Researcher: The target is an ACT domain-containing protein from Candidatus Lokiarchaeota archaeon, and the binder is an 86-residue minibinder.
Target sequence: MSDKALTDAVIKKKEEVLAIFQNFFLAFKGKFKDSSYILIVRLLTKTYAKLTIYPLNKDRILKIIFIGFDIKNIKIEETIKELRNFKIIHASGLTTLGNKSYYECYLDLSLGDEDYKDLKRNLDKIKNIFEDIKIVEIYLEK
Starting binder sequence: GKREVREEDPTEEDAKDRDDPNARWYFEIEIRYAGTGAILIIAVGVPLLYSEAKEFQRELAAAARPDLRKNPKIQTITVRIKKIRN

Here is the predicted structure of the unmutated complex.
């Protein structure tokens, strides 16, 4: 059975990525200064590939995938606004894949964080709006 | 087509927010390959002030020109500033 997602992602040590992009690092040196890791989010479409690179202080984070909802439902916008109480690293926007609506976000949050309990509680309250909500842990690639 | 590096401005709508102190911007490098027309985009998800983004755009465009010249498989490289939408 297919595990459909709009994106996939990896976390790498900053040093591995900066060795490839030394001139890039110089331009962004201050913005990556306090981070030990880099998150790379990959979007593949029929016409292009997109890699988005983020500084990251954690070796693991959560990705949430919301599947099967009415894009015009006002409760969806309210849900997205509630997610902003957590630090969102990357969000996909409201998208269609196949015949279903998708929204993905990557949070600066891990399963072990105290704030995860608040997230889980919030998701449980709204899960009936969606056909499915998937929580995926993204962690450092070995 | 002409093989070149381009510095692309934000859309006219987004450009209205260049002076907004709350607006944040990010950067895309779009590589279009000759022949197939395949496209690779590398984006940096670090929120920038517009002035930072413009300086970075100039620096990367200048650095990209030798890379374009050395690689005949590349048709264009576009260095684009985009507004972060929340």
């Amino acid at each position: 059975m297919s595990d459909k997602a709009l994106t996939d992602a990896v976390i790498k040590k900053k040093e591995e990525v900066l060795a490839i992009f030394q001139n890039f690092f110089l331009a962004f040196k201050g913005k990556f200064k306090d981070s030990s890791y880099i998150l790379i989010v990959r979007l593949l479409t029929k016409t292009y590939a997109k890699l988005t690179i983020y500084p990251l202080n954690k070796d693991r984070i959560l990705k949430i995938i919301f599947i099967g909802f009415d894009i015009k439902n006002i409760k969806i916008e309210e849900t997205i606004k509630e997610l902003r109480n957590f630090k969102i690293i990357h969000a996909s926007g409201l998208t269609t894949l196949g015949n279903k609506s998708y929204y993905e976000c990557y949070l600066d949050l891990s399963l072990g964080d105290e704030d995860y309990k608040d997230l889980k509680r919030n998701l449980d309250k709204i899960k009936n709006i969606f056909e499915d909500i998937k929580i995926v842990e993204i962690y450092l690639e070995k | 087509g002409k093989r070149e590096v381009r510095e692309e401005d934000p859309t006219e709508e987004d450009a209205k927010d260049r002076d907004d102190p709350n607006a944040r911007w990010y950067f895309e490098i779009e590589i279009r390959y000759a022949g197939t027309g395949a496209i690779l985009i590398i984006a940096v998800g670090v929120p920038l002030l517009y002035s930072e983004a413009k300086e970075f755009q100039r620096e990367l465009a200048a650095a990209a020109r030798p890379d374009l010249r050395k690689n005949p498989k590349i048709q264009t490289i576009t260095v684009r500033i985009k507004k972060i939408r929340n």
None of these binders has been made or tested; the structures and binding effects discussed here are all computed. First mutant: aspartate 67 to leucine, on helix 2, with arginine 85 to lysine, in a loop near the C-terminus. Does this pair damage binding to the target?

Modeller: It doesn't; binding is predicted to improve, so both replacements carry forward. Neither position has a steady target contact before or after, so the contacts don't explain the gain. Leucine 67 does swap a charge for a greasy side chain, while lysine 85 keeps arginine's positive charge.

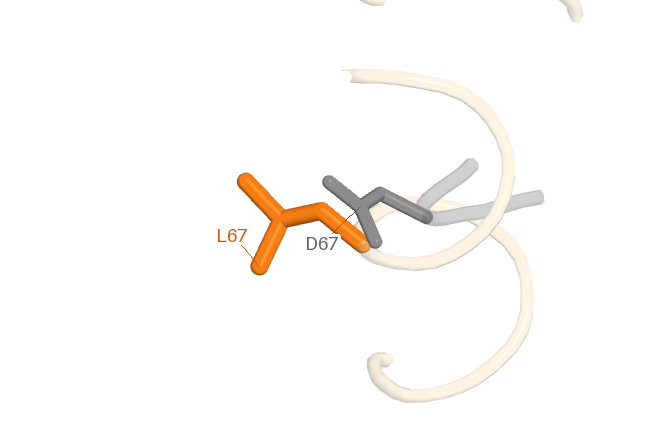
Aspartate 67 to leucine, old side chain gray and new one orange, with no target residue (blue) close enough to be drawn. Dashes in these pictures mark polar contacts in a single prediction; only those that persist from model to model count as bonds in the text.

Researcher: Next, phenylalanine 27 to tryptophan on strand 2, with alanine 43 to phenylalanine on strand 3. Better, worse or tie?

Modeller: Worse, by a large predicted margin; the running best stands. Phe27 of the binder rests on the target's Phe28, whereas Trp27 only grazes Lys31. Phe43 keeps alanine's backbone hydrogen bonds to Leu51 and Ile53 and its contact with Thr52, and adds Lys50. Meanwhile the binder's Glu28 loses its salt bridge with Lys50, and that lost charge pairing is a likely part of the cost.

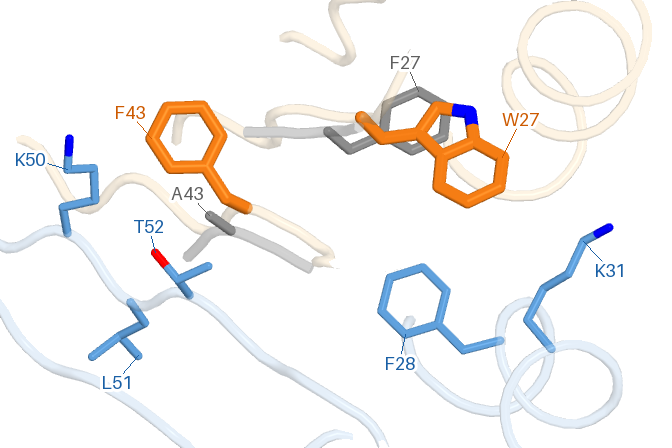
Alanine 43 to phenylalanine and phenylalanine 27 to tryptophan, with target residues Phe28, Lys31, Lys50, Leu51 and Thr52.

Researcher: Glycine 45 to asparagine, in the loop after strand 3, and phenylalanine 56 to arginine, on helix 2. Is this mutant predicted to be the better binder?

Modeller: No, it is predicted worse, and neither replacement is kept. Asn45 retains the backbone hydrogen bonds to Ile53 and gains contact with Tyr54. Phe56 lies against Ala27 and Phe28 of the target; Arg56 still touches Ala27 and hydrogen-bonds to its backbone, but leaves Phe28. Glu52 also loses its salt bridge with Lys31. Putting a charged side chain where a greasy one covered Phe28 may be what hurts.

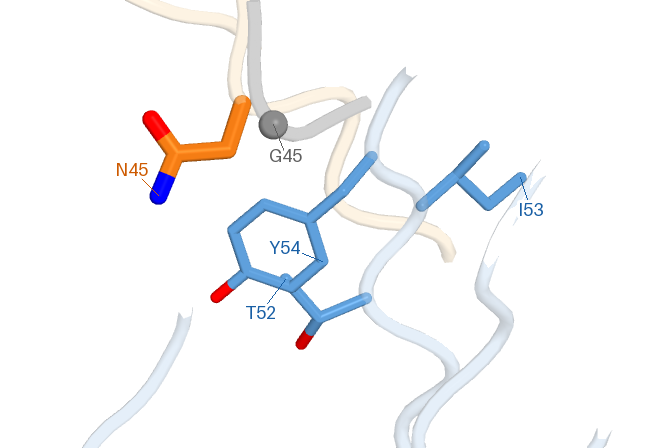
Glycine 45 to asparagine, with target residues Thr52, Ile53 and Tyr54.

Researcher: Does isoleucine 39 to valine, on strand 3, together with phenylalanine 56 to leucine, damage binding?

Modeller: It doesn't; binding is predicted to be about the same, and the running best is unchanged. Val39 repeats isoleucine's contact with Tyr48 and its backbone hydrogen bond with Ala49. Leu56 still covers Ala27 and Phe28. All four side chains are greasy, which probably explains why so little shifts.

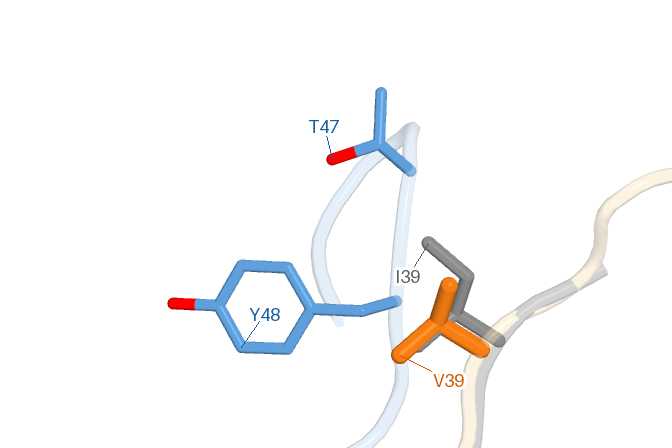
Isoleucine 39 to valine, with target residues Thr47 and Tyr48.

Researcher: Isoleucine 41 to leucine and isoleucine 42 to valine, neighbours on strand 3. Better, worse or tie?

Modeller: Worse, in the predictions, so both isoleucines stay. Leu41 keeps every contact: Tyr48, Lys50, and the backbone hydrogen bonds with Ala49 and Leu51. At 42, isoleucine sits on the target's Phe21, while valine touches Ile53 instead. Losing greasy cover on Phe21 may matter, though the pair can't be separated.

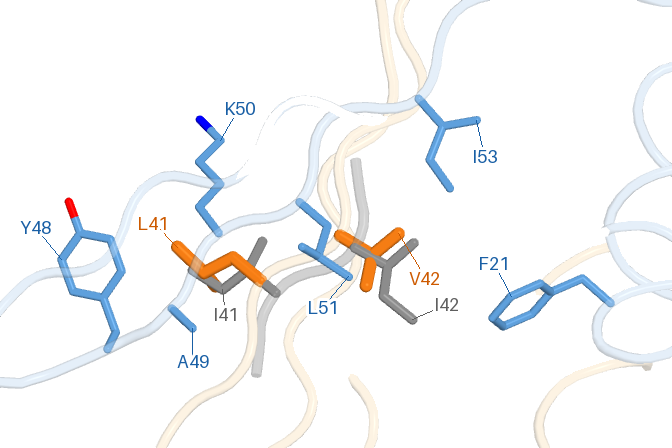
Isoleucine 41 to leucine and isoleucine 42 to valine, with target residues Phe21, Tyr48, Ala49, Lys50, Leu51 and Ile53.

Researcher: Glutamate 28 to aspartate, on strand 2, and glutamate 52 to tryptophan, on helix 2. Is that predicted to be the better binder?

Modeller: No, predicted worse, and it is set aside. Glu28 pairs with the target's Lys50 and Glu52 with Lys31; Asp28 and Trp52 make no steady contact at all. Aspartate has glutamate's charge on a shorter side chain, so it may simply fall short of Lys50, and tryptophan has no charge to offer Lys31.

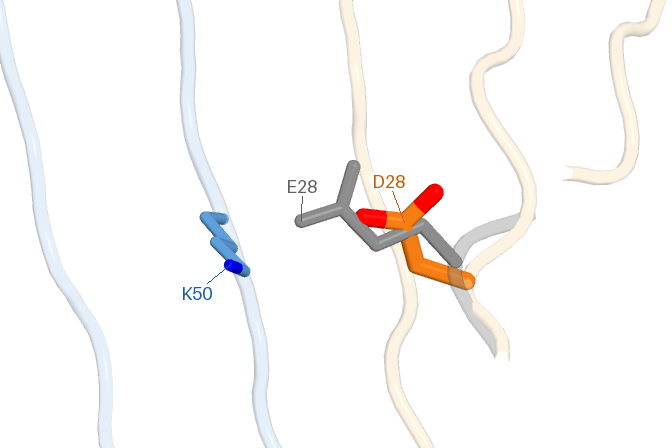
Glutamate 28 to aspartate, with target residue Lys50.

Researcher: Does isoleucine 29 to leucine, on strand 2, with proline 66 to aspartate, on helix 2, damage binding?

Modeller: It doesn't; binding is predicted to improve, and this mutant becomes the running best. Leu29 keeps isoleucine's contact with the target's Phe24. Asp66, where proline touched nothing, just brushes Asn23, and the neighbouring Leu67 now rests on Asn23. Glu52 loses its salt bridge with Lys31. One possible reason is that proline fits poorly within a helix, but the pair isn't separated here.

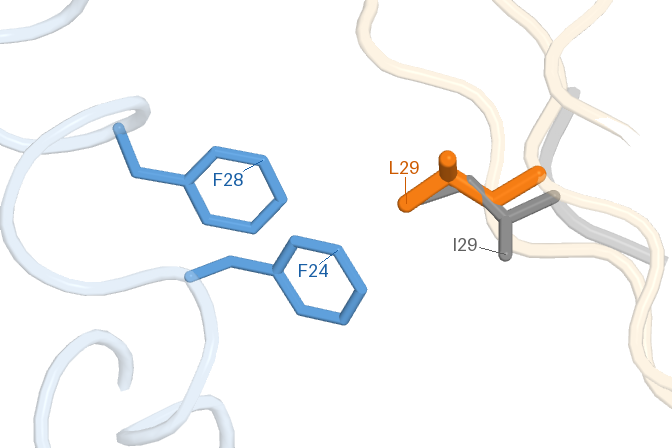
Isoleucine 29 to leucine, with target residues Phe24 and Phe28.

Researcher: Isoleucine 42 to methionine, with leucine 48 to valine in the loop before helix 2. Better, worse or tie?

Modeller: Worse, with a large predicted drop; neither is adopted. Met42 keeps Phe21 and adds Phe24. Val48 only grazes Lys31, where leucine rests firmly. Elsewhere, Ala63 and Leu67 on helix 2 lose Phe24, and Leu67 also loses Asn23. That loss of helix contact probably contributes, but the contacts don't say which replacement causes it.

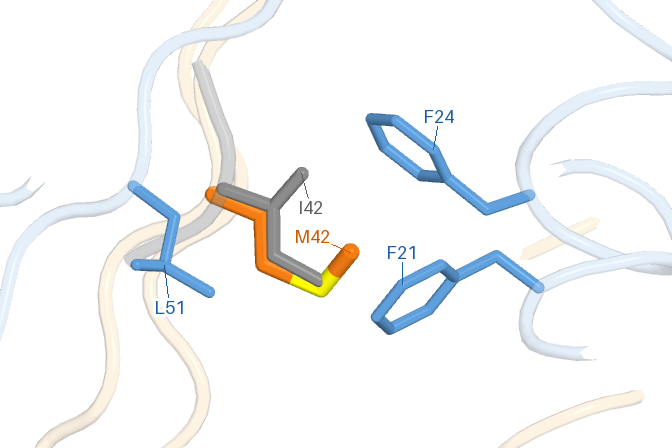
Isoleucine 42 to methionine, with target residues Phe21, Phe24 and Leu51.

Researcher: Leucine 29 back to isoleucine, plus phenylalanine 56 to isoleucine. Is this predicted to be the better binder?

Modeller: No, predicted comparable, so the running best keeps leucine 29 and phenylalanine 56. Ile29 still covers Phe24. Phe56 touches Ala27 and Lys31 in the current model; Ile56 touches Ala27 and Phe28. Glu52 regains its salt bridge with Lys31, while Leu67 loses Asn23. Swapping one greasy side chain for another seems to cost little at either position.

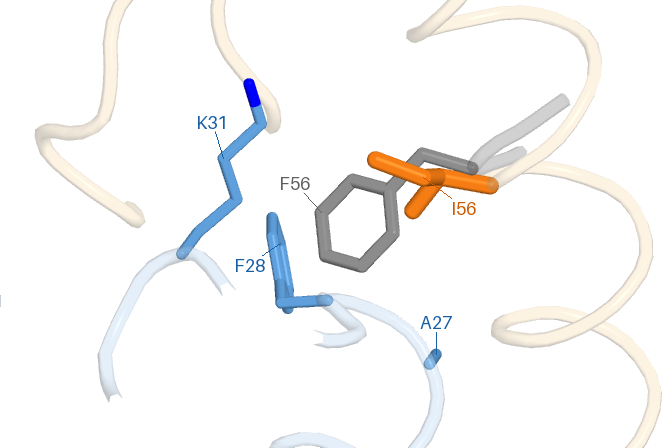
Phenylalanine 56 to isoleucine, with target residues Ala27, Phe28 and Lys31.

Researcher: Does glutamate 28 to serine, with glycine 45 to glutamine, damage binding?

Modeller: It does; binding is predicted to suffer, and the running best stands. Ser28 makes no steady contact, so the salt bridge with Lys50 is gone. Gln45 adds Thr52 and Tyr54 while keeping the backbone hydrogen bonds to Ile53. An uncharged serine cannot pair with lysine, which is the likelier cost.

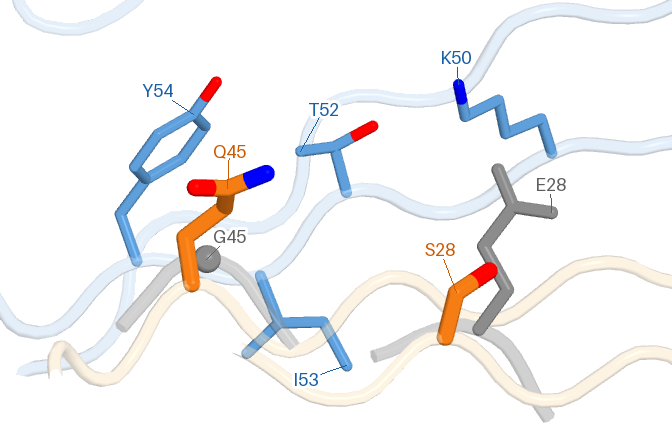
Glycine 45 to glutamine and glutamate 28 to serine, with target residues Lys50, Thr52, Ile53 and Tyr54.

Researcher: Alanine 43 to serine, and glutamate 59 to tyrosine on helix 2. Better, worse or tie?

Modeller: Worse, as predicted, and not carried forward. Ser43 reproduces alanine's contacts with Leu51, Thr52 and Ile53. Tyr59 settles on Ala27 and Lys29 of the target, where glutamate only grazed Ala27. Against that, Ile42 loses Phe21, Ala63 loses Phe24 and Leu67 loses Asn23. The large tyrosine may disturb its surroundings, but that is a guess.

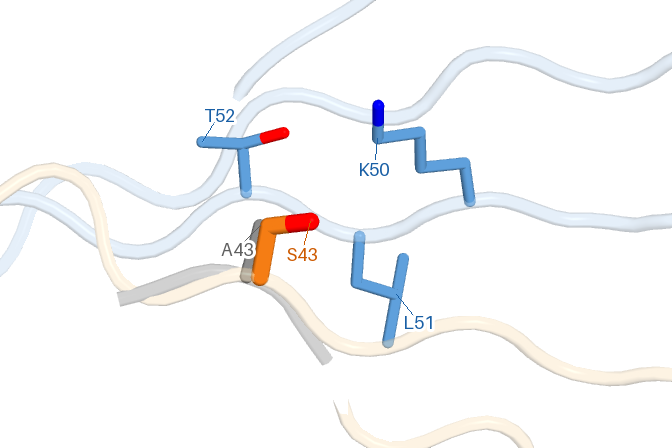
Alanine 43 to serine, with target residues Lys50, Leu51 and Thr52.

Researcher: Tyrosine 26 to glycine, on strand 2, and valine 44 to glutamine, at the end of strand 3. Is it predicted to be the better binder?

Modeller: No, predicted far worse, so both originals stay. Tyr26 only grazes Lys50, and Gly26 reaches nothing. Val44 lies against the target's Phe28 and Phe32; Gln44 makes only weak contact with Phe32 and Ile53. A polar side chain among aromatic rings is a plausible culprit, though glycine 26 may share the blame.

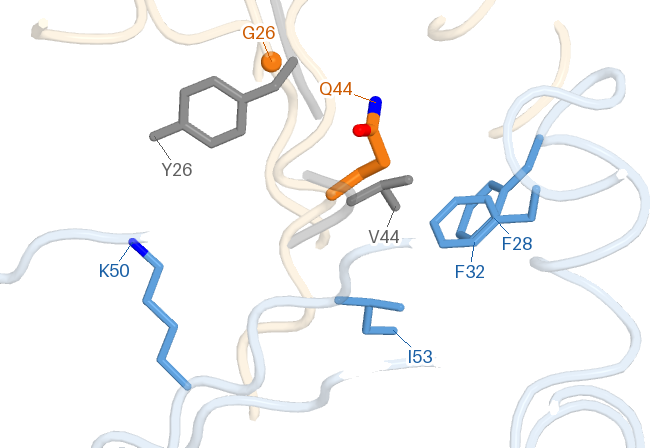
Valine 44 to glutamine and tyrosine 26 to glycine, with target residues Phe28, Phe32, Lys50 and Ile53.

Researcher: Does leucine 60 to methionine with alanine 64 to valine, both on helix 2, damage binding?

Modeller: It does; binding is predicted to weaken, and the running best is unchanged. Leu60 covers Phe28, while Met60 moves to Phe24. Ala64 touches Phe24, but Val64 touches nothing steadily. Ile42 exchanges Phe21 for Phe24, and Ala63 and Leu67 lose contacts too. The changes in size may upset the helix's fit, with no way to tell which matters more.

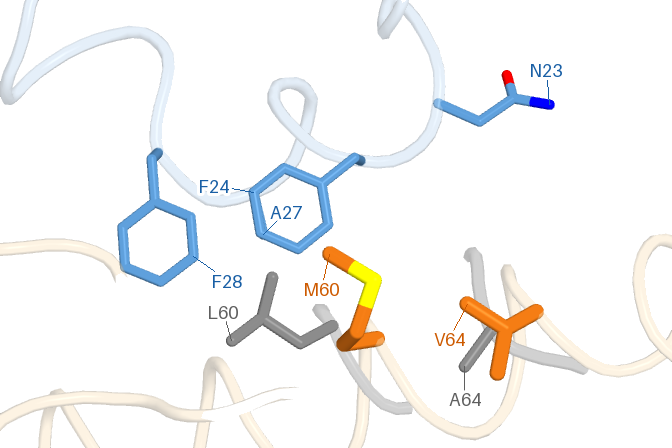
Leucine 60 to methionine and alanine 64 to valine, with target residues Asn23, Phe24, Ala27 and Phe28.

Researcher: Glycine 45 to lysine and phenylalanine 56 to tryptophan. Better, worse or tie?

Modeller: Worse, by prediction; glycine and phenylalanine remain. Lys45 gains Thr52 and Tyr54 and keeps the backbone hydrogen bonds to Ile53. Trp56 holds Ala27 but drops Lys31, although Glu52 regains its salt bridge there. Ile42 also loses Phe21. Tryptophan's extra bulk may be the trouble, but the contacts don't settle it.

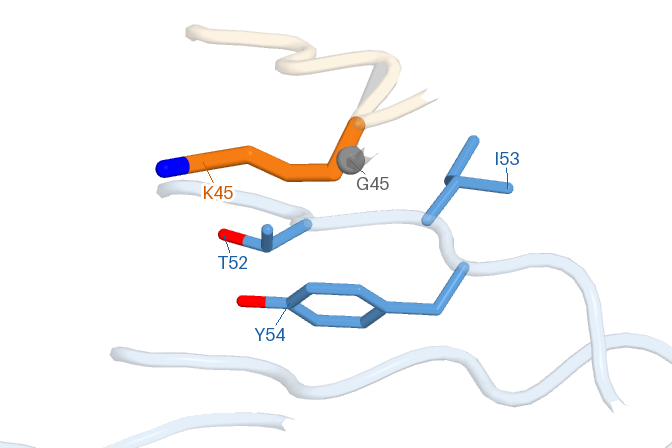
Glycine 45 to lysine, with target residues Thr52, Ile53 and Tyr54.

Researcher: Glutamate 28 to leucine, with leucine 48 to valine. Is this predicted to be the better binder?

Modeller: No, predicted worse, and neither is kept. Leu28 only grazes Lys50 and cannot form glutamate's salt bridge. Val48 again makes only slight contact with Lys31. No other contact changes, so the loss probably lies in the missing charge, the shorter side chain at 48, or both.

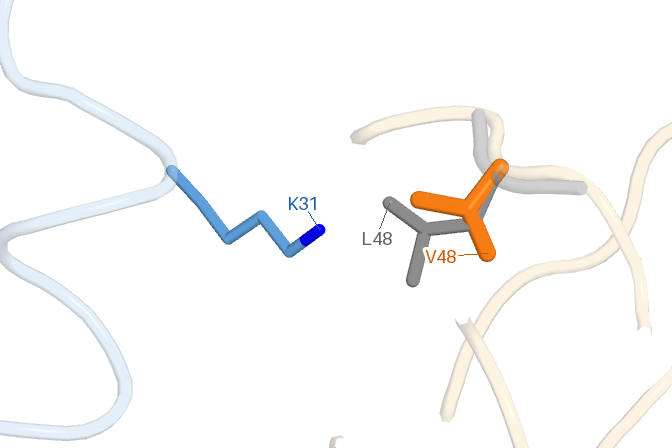
Leucine 48 to valine, with target residue Lys31.

Researcher: Does isoleucine 41 to tryptophan, with alanine 63 to tyrosine on helix 2, damage binding?

Modeller: It does; the predicted binding is worse, and the running best holds. Trp41 keeps isoleucine's contacts with Tyr48 and Lys50 and its backbone hydrogen bonds. Tyr63 keeps Phe24 and adds Asn23. But Ile42 loses Phe21, Phe56 loses Ala27 and Leu67 loses Asn23. Two much larger side chains may be displacing their neighbours.

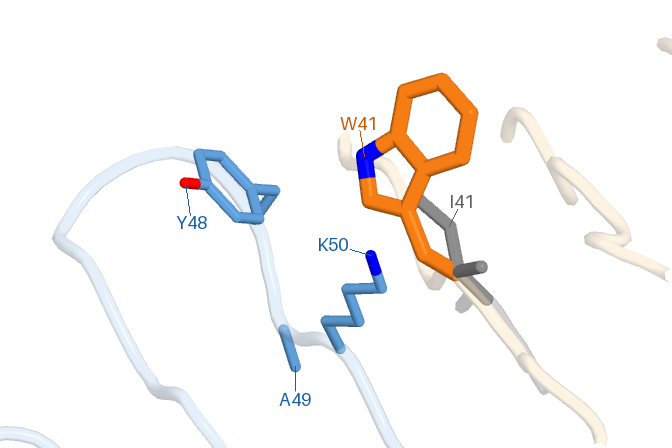
Isoleucine 41 to tryptophan, with target residues Tyr48, Ala49 and Lys50.

Researcher: Tryptophan 25 to phenylalanine and phenylalanine 27 to glutamine, both on strand 2. Better, worse or tie?

Modeller: Better, the predictions say, and both carry forward into a new running best. Neither position has a steady target contact before or after, so the interface doesn't explain the gain. With nothing greasy to cover at 27, a polar glutamine may cost little there.

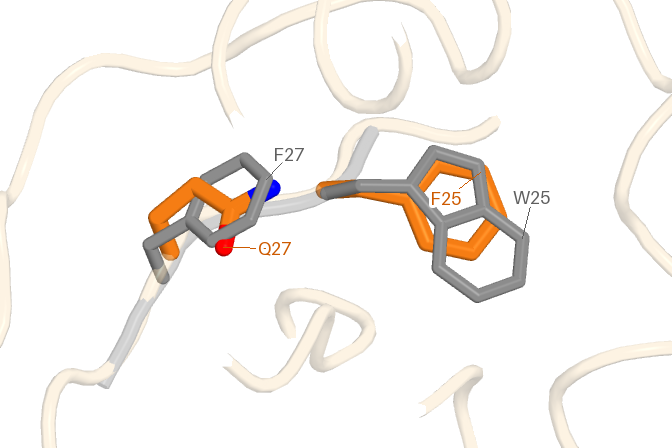
Tryptophan 25 to phenylalanine and phenylalanine 27 to glutamine, with no target residue close enough to be drawn.

Researcher: Leucine 29 to tyrosine and isoleucine 42 to leucine. Is it predicted to be the better binder?

Modeller: No, predicted far worse, so the running best stands. Tyr29 still touches Phe24, but Leu42 leaves Phe21 for Phe24 and Leu51. Ala63 loses Phe24 and Leu67 loses Asn23, despite a new hydrogen bond from Tyr26 to Lys50. Tyrosine is larger and more polar than leucine, which may not suit position 29.

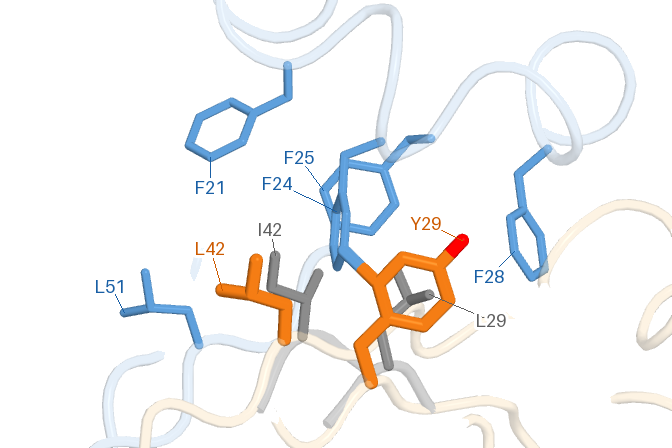
Isoleucine 42 to leucine and leucine 29 to tyrosine, with target residues Phe21, Phe24, Phe25, Phe28 and Leu51.

Researcher: Which design is best overall, and what does this target want from a binder?

Modeller: The best is the running best with phenylalanine 25 and glutamine 27, predicted far better than the start. It also carries leucine 29, aspartate 66, leucine 67 and lysine 85.
Final binder sequence: GKREVREEDPTEEDAKDRDDPNARFYQELEIRYAGTGAILIIAVGVPLLYSEAKEFQRELAAAARDLLRKNPKIQTITVRIKKIKN

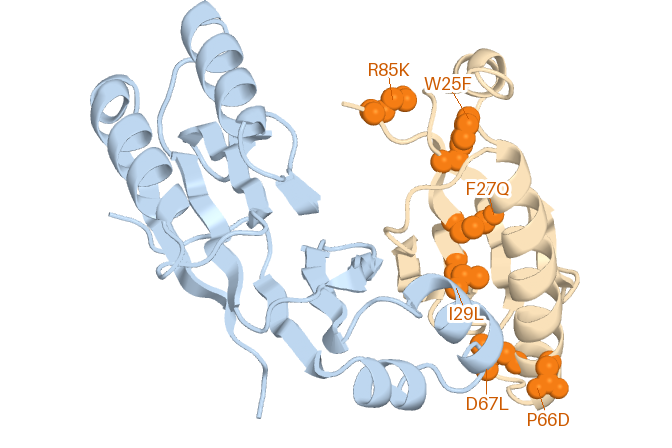
The whole final complex, target pale blue and binder pale orange, with the side chains that differ from the start as orange spheres.

Modeller: The predictions favor a binder strand, residues 39 to 45, hydrogen-bonded through its backbone to target residues 49 to 53. Along it, they favor isoleucine at 41 and 42, small alanine at 43, valine at 44 and glycine at 45. Every departure tried at those five positions is predicted worse, but always alongside a second replacement. Position 39 looks tolerant, since valine does about as well.

Around the target's Phe21, Phe24, Phe28 and Phe32, the predictions favor greasy side chains: Ile42, Val44, Leu29 and, from helix 2, Leu60, Ala63 and Leu67. Position 56 accepts phenylalanine, leucine or isoleucine, while the mutants with arginine or tryptophan there do worse. Leucine or isoleucine seems to serve at 29.

Lys50 calls for glutamate at 28: aspartate, serine and leucine all lose the salt bridge, in mutants predicted worse. Leucine at 48 suits Lys31 better than valine appears to.

What to avoid, on these predictions, is polar side chains facing the phenylalanines, extra bulk on the central strand, and trusting added contacts alone. Asparagine, glutamine and lysine at 45 all gain contacts, yet each of those mutants is predicted worse. Finally, two of the gains come with replacements that touch nothing on the target, so positions outside the interface deserve attention too.